A leucine on a strand of uS5, a protein of the bacterial small ribosomal subunit, sat at the middle of this binding site, in a hydrophobic patch bordered by charged side chains.

The target sequence: MSRNDNRKNRGSRRERSDFDQKLLDLARVTRVVKGGRRFRFRATLVIGDRKGRVGVGVSKGSDVSDAIQKSFNDAKKHLINVKMKGSTISHEVLMKLGSAKILIKPAAKGRGIIAGGAVRAVMELAGIKDVVSKSFRTSNKLNVARATVEALKALKEPR

The starting design, a helical minibinder of 63 residues: MMEEYLRVLRRFREVMRHDPRIRRAIERLIARVEALPPFADKDFDPRFIRRLAAFVEMQARRQ

A model of the two together, with the target as the first chain:
């Protein structure tokens, strides 16, 4: 058995297969340089294992694939472990982060995720199946996703 | 290589068709790639194309 076979099996493929990824936003950003405009892309990504680990990342890249890869790496640095209660959460959390203000609440089994797109993506990838949320302010997808992660981070241990 | 990249990008556009901001960003990328000269294949890393294809299919499964 050679070391080359072991390295191939353990490489970057394993890291990525542990996490699902949801593209939350993709924007072209214009950069003014000598001689004209250059375009970069900014990707906002939610990653999670659907088993309580979830993170949000954002990065710019020279193309879409580059921006997504960098955003995945950024999200991994900010992973949290959600203290879930079965398919839901144990208590309400009101969270303000920047311009975002959101409330998350437990929901009975089978109610599903009642949430706007950014909140929904975070809940799904965290593995939460039943939750209600309300957004009280207009804010961009990144701020809402980050506020959702912070709200989940604030959850206390279920009994 | 360019043909494979464009195939993946067009699939990506279709998968993301309901998000106008994302769809427009992909359309602009497609247009840029279509405008490249025929010998620009050194700019298409097969690893990035494979990663993007896998990512696109992951997005599709969520619909």
């Amino acid at each position: 058995m050679s070391r080359n076979d072991n390295r191939k099996n353990r490489g970057s493929r394993r890291e990525r297969s542990d996490f699902d990824q949801k593209l939350l936003d993709l924007a072209r950003v214009t950069r003014v340089v000598k001689g004209g405009r250059r375009f970069r892309f900014r990707a906002t990504l939610v990653i999670g294992d659907r088993k309580g680990r979830v993170g949000v990342g954002v990065s710019k890249g020279s193309d879409v694939s580059d921006a997504i890869q960098k955003s995945f790496n950024d999200a991994k640095k900010h992973l949290i472990n959600v203290k879930m209660k079965g398919s839901t959460i144990s208590h309400e959390v009101l969270m303000k982060l920047g311009s975002a203000k959101i409330l998350i609440k437990p929901a009975a089994k089978g109610r599903g995720i009642i949430a706007g797109g950014a909140v929904r993506a975070v809940m799904e990838l965290a593995g939460i199946k039943d939750v209600v949320s309300k957004s009280f302010r207009t804010s961009n997808k990144l701020n809402v996703a980050r506020a959702t992660v912070e709200a989940l981070k604030a959850l206390k241990e279920p009994r | 290589m360019m043909e494979e990249y464009l195939r993946v990008l067009r699939r990506f556009r279709e998968v993301m068709r309901h998000d106008p901001r994302i769809r427009r960003a992909i359309e602009r990328l497609i247009a840029r790639v279509e405008a490249l000269p025929p010998f620009a294949d050194k700019d298409f890393d097969p690893r990035f194309i494979r990663r993007l294809a896998a990512f696109v299919e992951m997005q599709a499964r969520r619909q």

Nothing here was measured; all structures and binding effects are computational predictions.

That leucine, the target's Leu23, lay against the binder's Phe12, Ile22 and Phe55, from helices 1, 2 and 4. Each variant was built on, and compared with, the best design so far, called the working design.

The first variant changed methionine 58 to glutamate in helix 4, where the methionine rested against the target's Asp20 and Gln21. Its predicted binding fell short of the working design's. No reliable pose emerged, but a carboxylate beside Asp20 would probably be repelled.

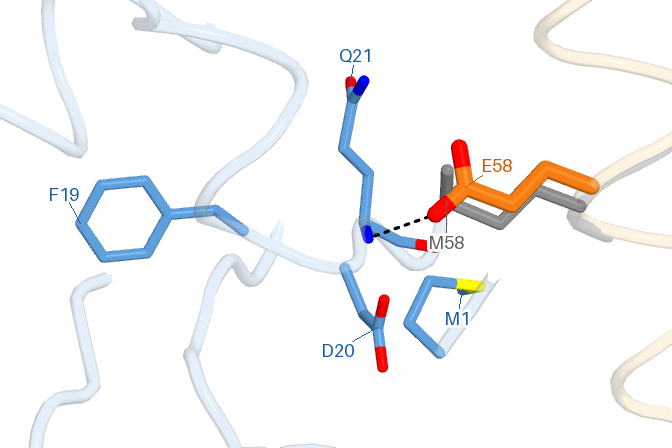
Methionine 58 to glutamate near the target's Asp20 and Gln21, with the old side chain gray, the new one orange and target residues blue. These views use one predicted model apiece and draw its polar contacts as dashes; some don't hold up in repeat predictions, and the text doesn't count them.

Glutamine 59 to tryptophan replaced a helix 4 side chain that hydrogen-bonded to the target's backbone at Gln21 and Leu23. The modelled interaction suffered. The binder's placement was uncertain, though a bulky indole is unlikely to reproduce an amide's hydrogen bonds.

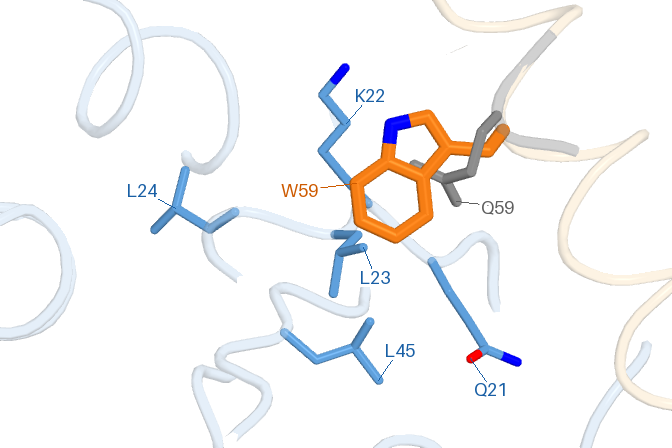
Glutamine 59 to tryptophan, overlaid on the earlier pose, beside the target's Gln21 and Leu23.

On the same helix, arginine 51 to phenylalanine altered a residue that only grazed the target's Gln69. Computed binding dropped. There was no dependable structure to explain why; an aromatic ring may simply suit this polar edge poorly.

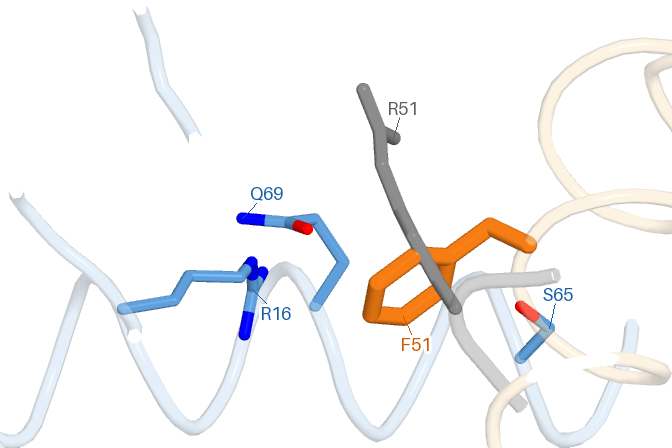
Arginine 51 to phenylalanine, overlaid on the earlier pose, with the target's Arg16, Ser65 and Gln69.

The next variant combined phenylalanine 12 to glutamate, phenylalanine 48 to leucine and arginine 62 to proline. On the target, position 12 had touched Leu23 and Val64, position 48 Ser65, and position 62 Lys22. What followed was impaired predicted binding, with no settled pose. A charge in the hydrophobic patch or a proline in a helix could be costly, but the effects could not be separated.

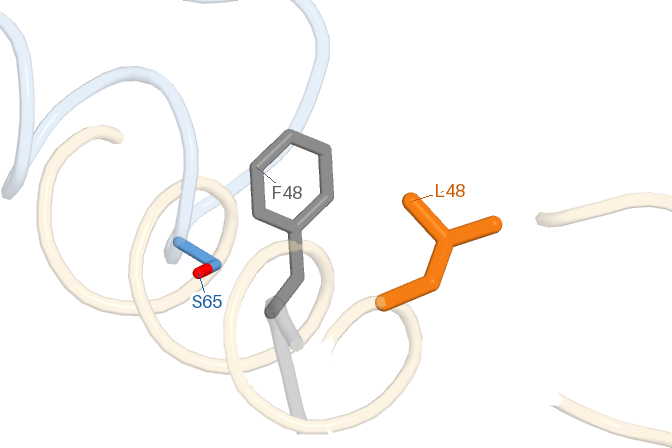
Phenylalanine 48 to leucine, overlaid on the earlier pose, next to the target's Ser65.

Arginine 32 to valine, arginine 51 to alanine and leucine 52 to methionine also came together. Arg32 had brushed the target's Phe39 and Phe41, Arg51 its Gln69, and Leu52 its Ser65 and Ile68. The combination weakened modelled binding. The binder could not be placed reliably, and such faint contacts offered little explanation.

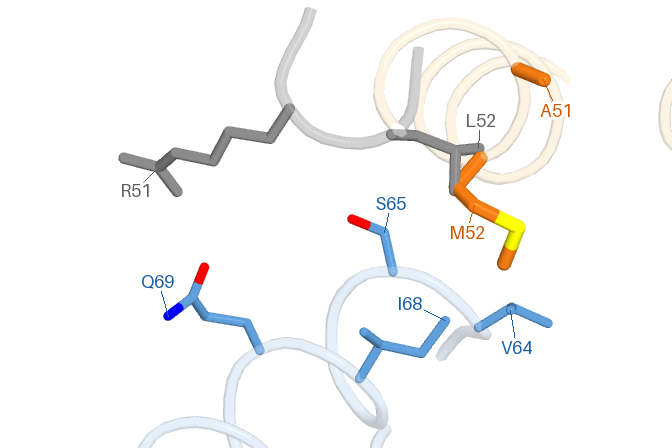
Leucine 52 to methionine and arginine 51 to alanine, with the target's Ser65, Ile68 and Gln69.

Glutamine 59 to threonine revisited the residue bonded to the target's Gln21 and Leu23 backbone. It produced weaker predicted binding and an uncertain pose. Threonine is polar but probably too short, which, alongside tryptophan, suggested that both glutamine's reach and its amide mattered.

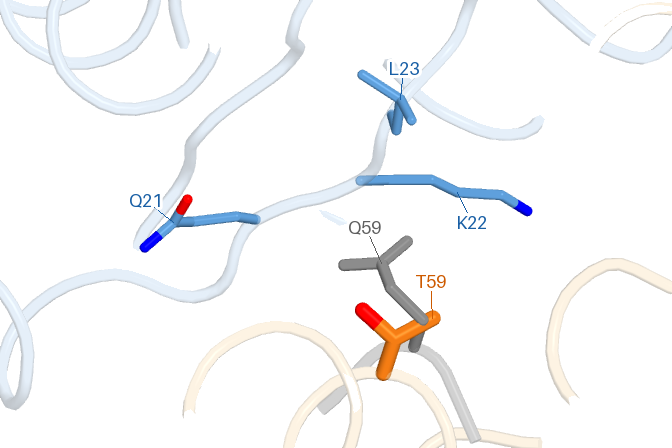
Glutamine 59 to threonine beside the target's Gln21, Lys22 and Leu23.

Leucine 52 to asparagine changed a light helix 4 contact with the target's Ser65 and Ile68. This variant was predicted to underperform the working design, which remained the starting sequence. With no trustworthy pose, asparagine's poor fit in helices was only one possible cause.

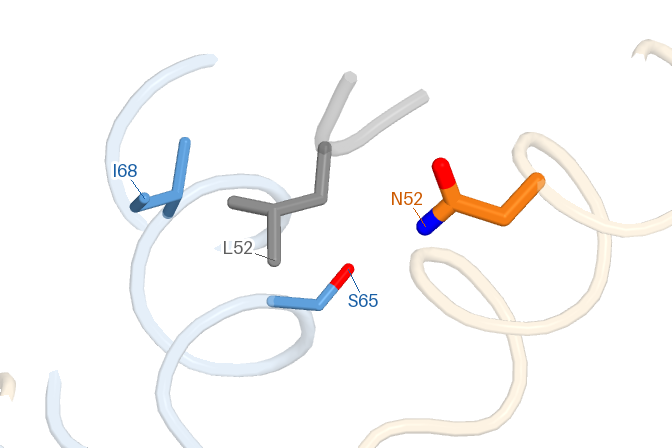
Leucine 52 to asparagine, overlaid on the earlier pose, with the target's Ser65 and Ile68.

Phenylalanine 48 to lysine replaced a helix 4 residue that leaned on the target's Ser65 and made a backbone hydrogen bond to it. The modelled interaction benefited greatly, and this became the working design. Lys48 formed salt bridges with the target's Asp63 and Asp66, while the binder's Phe12 gained contact with the target's Leu26. The lysine likely supplied a countercharge that the ring could not offer this acidic spot.

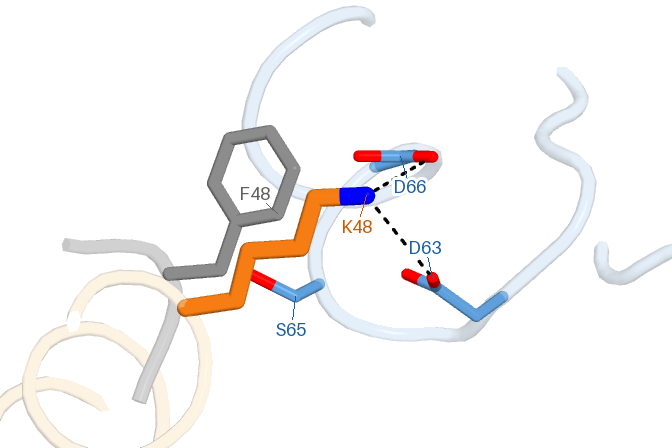
Phenylalanine 48 to lysine with the target's Asp63, Ser65 and Asp66.

Phenylalanine 55 to tyrosine added a hydroxyl to a ring nestled among the target's Gln21, Leu23, Leu45 and Ile68. Predicted binding dropped sharply, and no convincing pose remained. This largely hydrophobic pocket probably lacked either room or a hydrogen-bond partner for the hydroxyl.

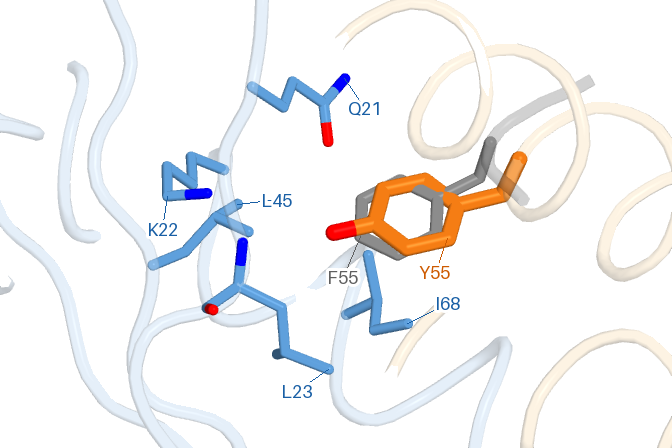
Phenylalanine 55 to tyrosine among the target's Gln21, Leu23, Leu45 and Ile68.

Another variant carried leucine 29 to valine, lysine 48 to histidine and phenylalanine 55 to proline. Leu29 had touched the target's Phe41 and Val64, Lys48 had held the aspartates, and Phe55 had filled the pocket. A large computed impairment followed, with the complex poorly defined. Lost charge, lost packing and a disrupted helix could all have contributed.

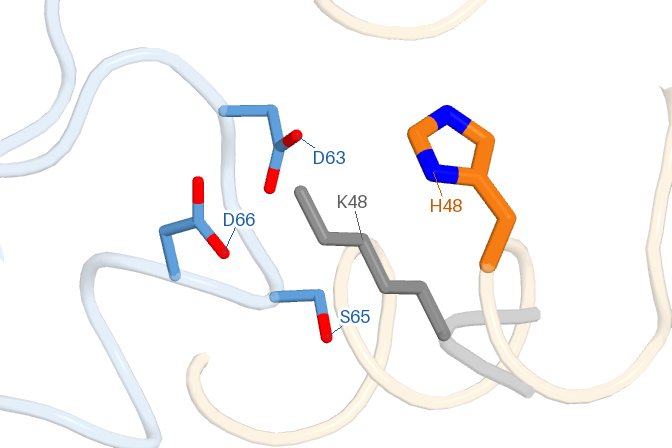
Lysine 48 to histidine, overlaid on the earlier pose, with the target's Asp63, Ser65 and Asp66.

Leucine 29 to glutamate put a charge where helix 2 met the target's Phe41 and Val64. It strengthened predicted binding and was carried forward. Glu29 kept only the Phe41 contact, and the binder's Arg32 stopped resting on the target's Phe39, so the contacts did not explain the gain.

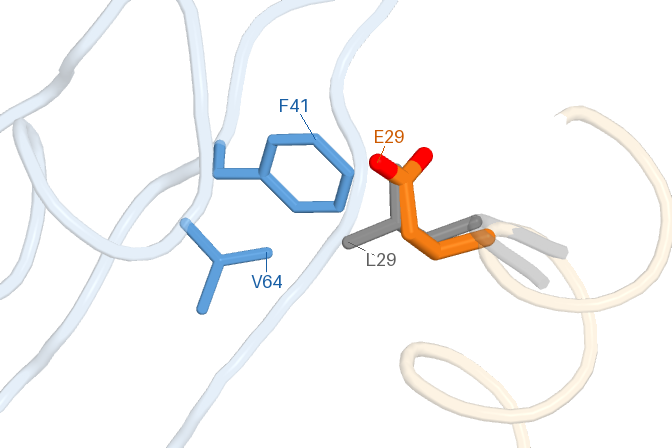
Leucine 29 to glutamate beside the target's Phe41 and Val64.

Next came phenylalanine 12 to isoleucine, phenylalanine 55 to methionine and methionine 58 to tryptophan. The old residues had met the target at Leu23 and Leu26, in the pocket, and at Asp20 and Gln21, respectively. Together the mutations produced weaker modelled binding. Trp58 hydrogen-bonded to the target's Asp20 and the binder's Tyr5 reached the target's backbone, but Ile12 made no lasting contact and Met55 missed Leu45. The binder also lost bonds from Lys48 and Gln59, and the losses apparently outweighed the gains.

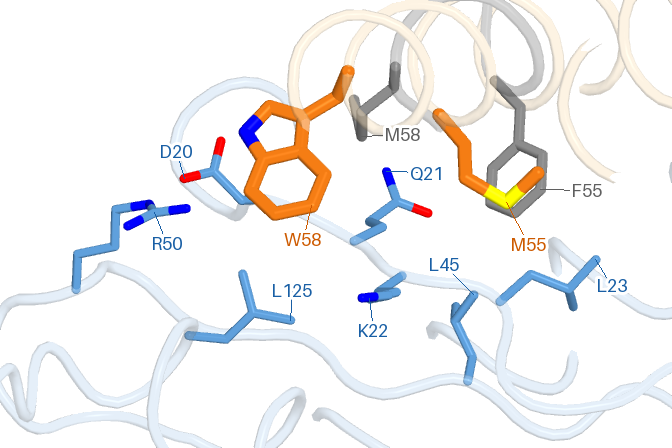
Phenylalanine 55 to methionine and methionine 58 to tryptophan, with the target's Asp20, Gln21, Leu23, Leu45 and Leu125.

Arginine 28 to alanine, glutamate 29 to aspartate and arginine 62 to serine were then combined. The binder's Arg28 had lain against the target's own Arg28, Glu29 against Phe41, and Arg62 near the target's Arg50. The variant was predicted to outperform the working design and replaced it. Ala28 touched the target's Arg28 and Phe41, while Asp29 fitted against Phe41, Asp63 and Val64 and hydrogen-bonded to the Val64 backbone. Ser62 scarcely reached the target, and the binder's Tyr5 and Leu9 gained contacts. Relief of charge repulsion may have helped, though neither arginine mutation was tested alone.

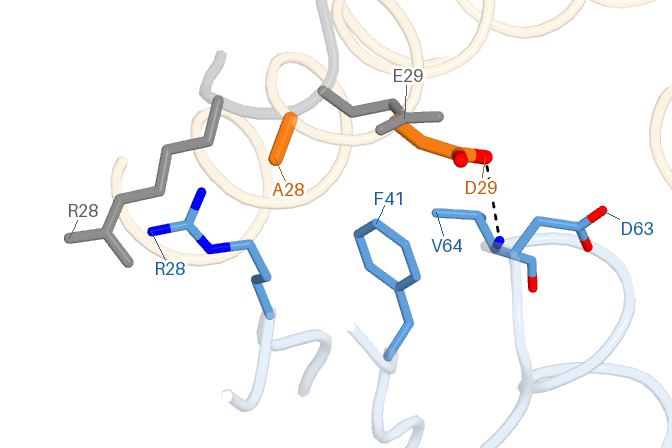
Glutamate 29 to aspartate and arginine 28 to alanine, with the target's Arg28, Phe41, Asp63 and Val64.

Phenylalanine 12 to isoleucine, now on its own, removed a ring lying on the target's Leu23, Val64 and Ile68. The computed interaction was essentially unaffected, and Phe12 stayed. Ile12 only skimmed Leu23, but the binder's Ile26 gained contact with the target's Leu26, perhaps compensating.

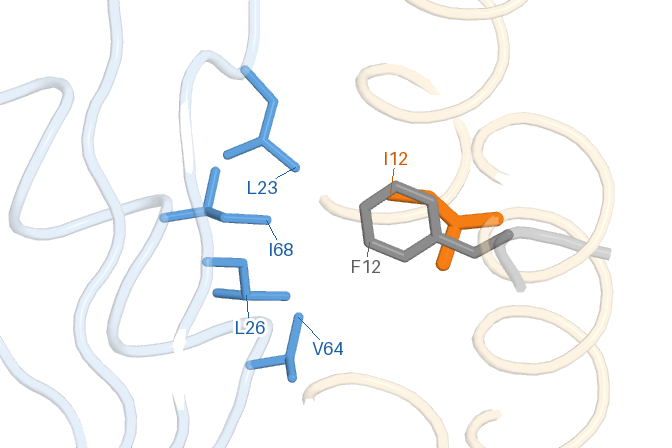
Phenylalanine 12 to isoleucine with the target's Leu23, Leu26, Val64 and Ile68.

Aspartate 29 to glutamate lengthened the side chain bonded to the target's Val64 backbone. Predicted binding fell. Glu29 still touched Phe41 and Val64, but the hydrogen bond vanished, as did contacts from the binder's Tyr5 and Leu9. This reversal isolated position 29 and suggested that the shorter acid placed its carboxylate better.

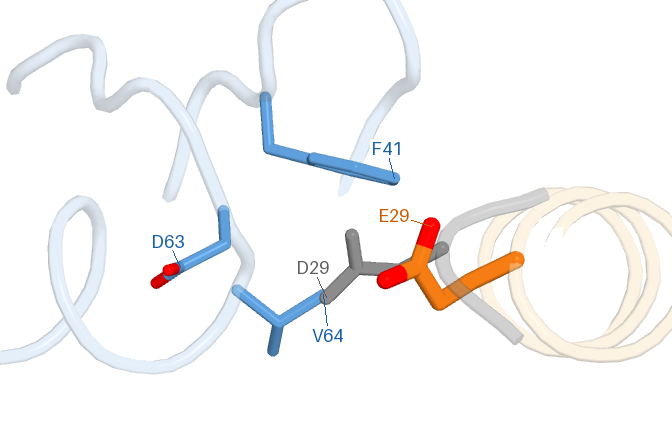
Aspartate 29 to glutamate beside the target's Phe41, Asp63 and Val64.

Phenylalanine 55 to isoleucine put a smaller, branched residue where the ring had met the target's Gln21, Leu23, Leu45 and Ile68. Modelled binding was impaired. Ile55 reached only Gln21, and the binder's Lys48 and Gln59 lost bonds to the target's Asp63 and Gln21. Hydrophobicity without the ring's reach seemed insufficient.

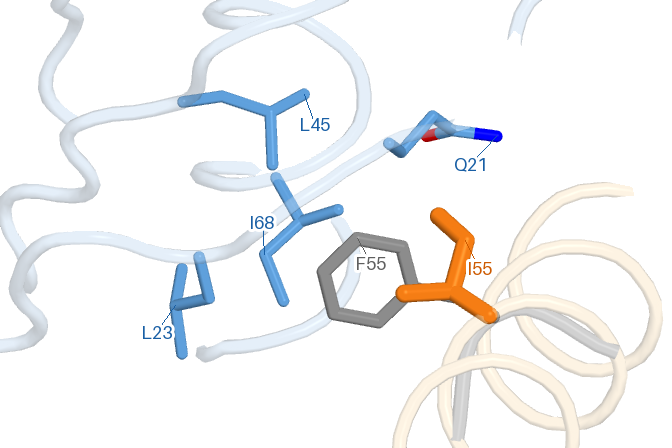
Phenylalanine 55 to isoleucine among the target's Gln21, Leu23, Leu45 and Ile68.

The best design overall carried Ala28, Asp29, Lys48 and Ser62, and was predicted to bind far better than the start, with a confidently modelled interface.

Its sequence: MMEEYLRVLRRFREVMRHDPRIRRAIEADIARVEALPPFADKDFDPRKIRRLAAFVEMQARSQ

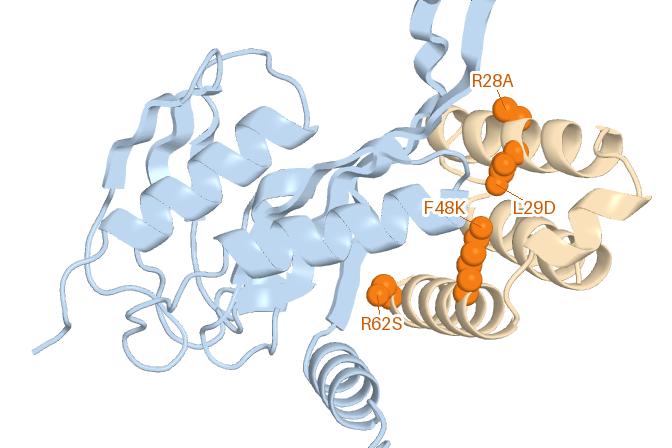
The final complex, with the target pale blue, the binder pale orange and side chains that differ from the start as orange spheres.

Against this target, the predictions favored phenylalanine at binder position 55 to fill the pocket around the target's Leu23, and glutamine at 59 to bond with the strand backbone. They favored lysine at 48, facing the target's Asp63 and Asp66, and a short acid at 29 to meet its Val64 backbone. Position 12 accepted either phenylalanine or isoleucine, while small, neutral residues at 28 and 62 looked helpful near the target's arginines, on less direct evidence. The predictions argued against adding a hydroxyl to the ring at 55 or shrinking it, replacing the amide at 59, and placing an acid at 58, phenylalanine at 51 or asparagine at 52.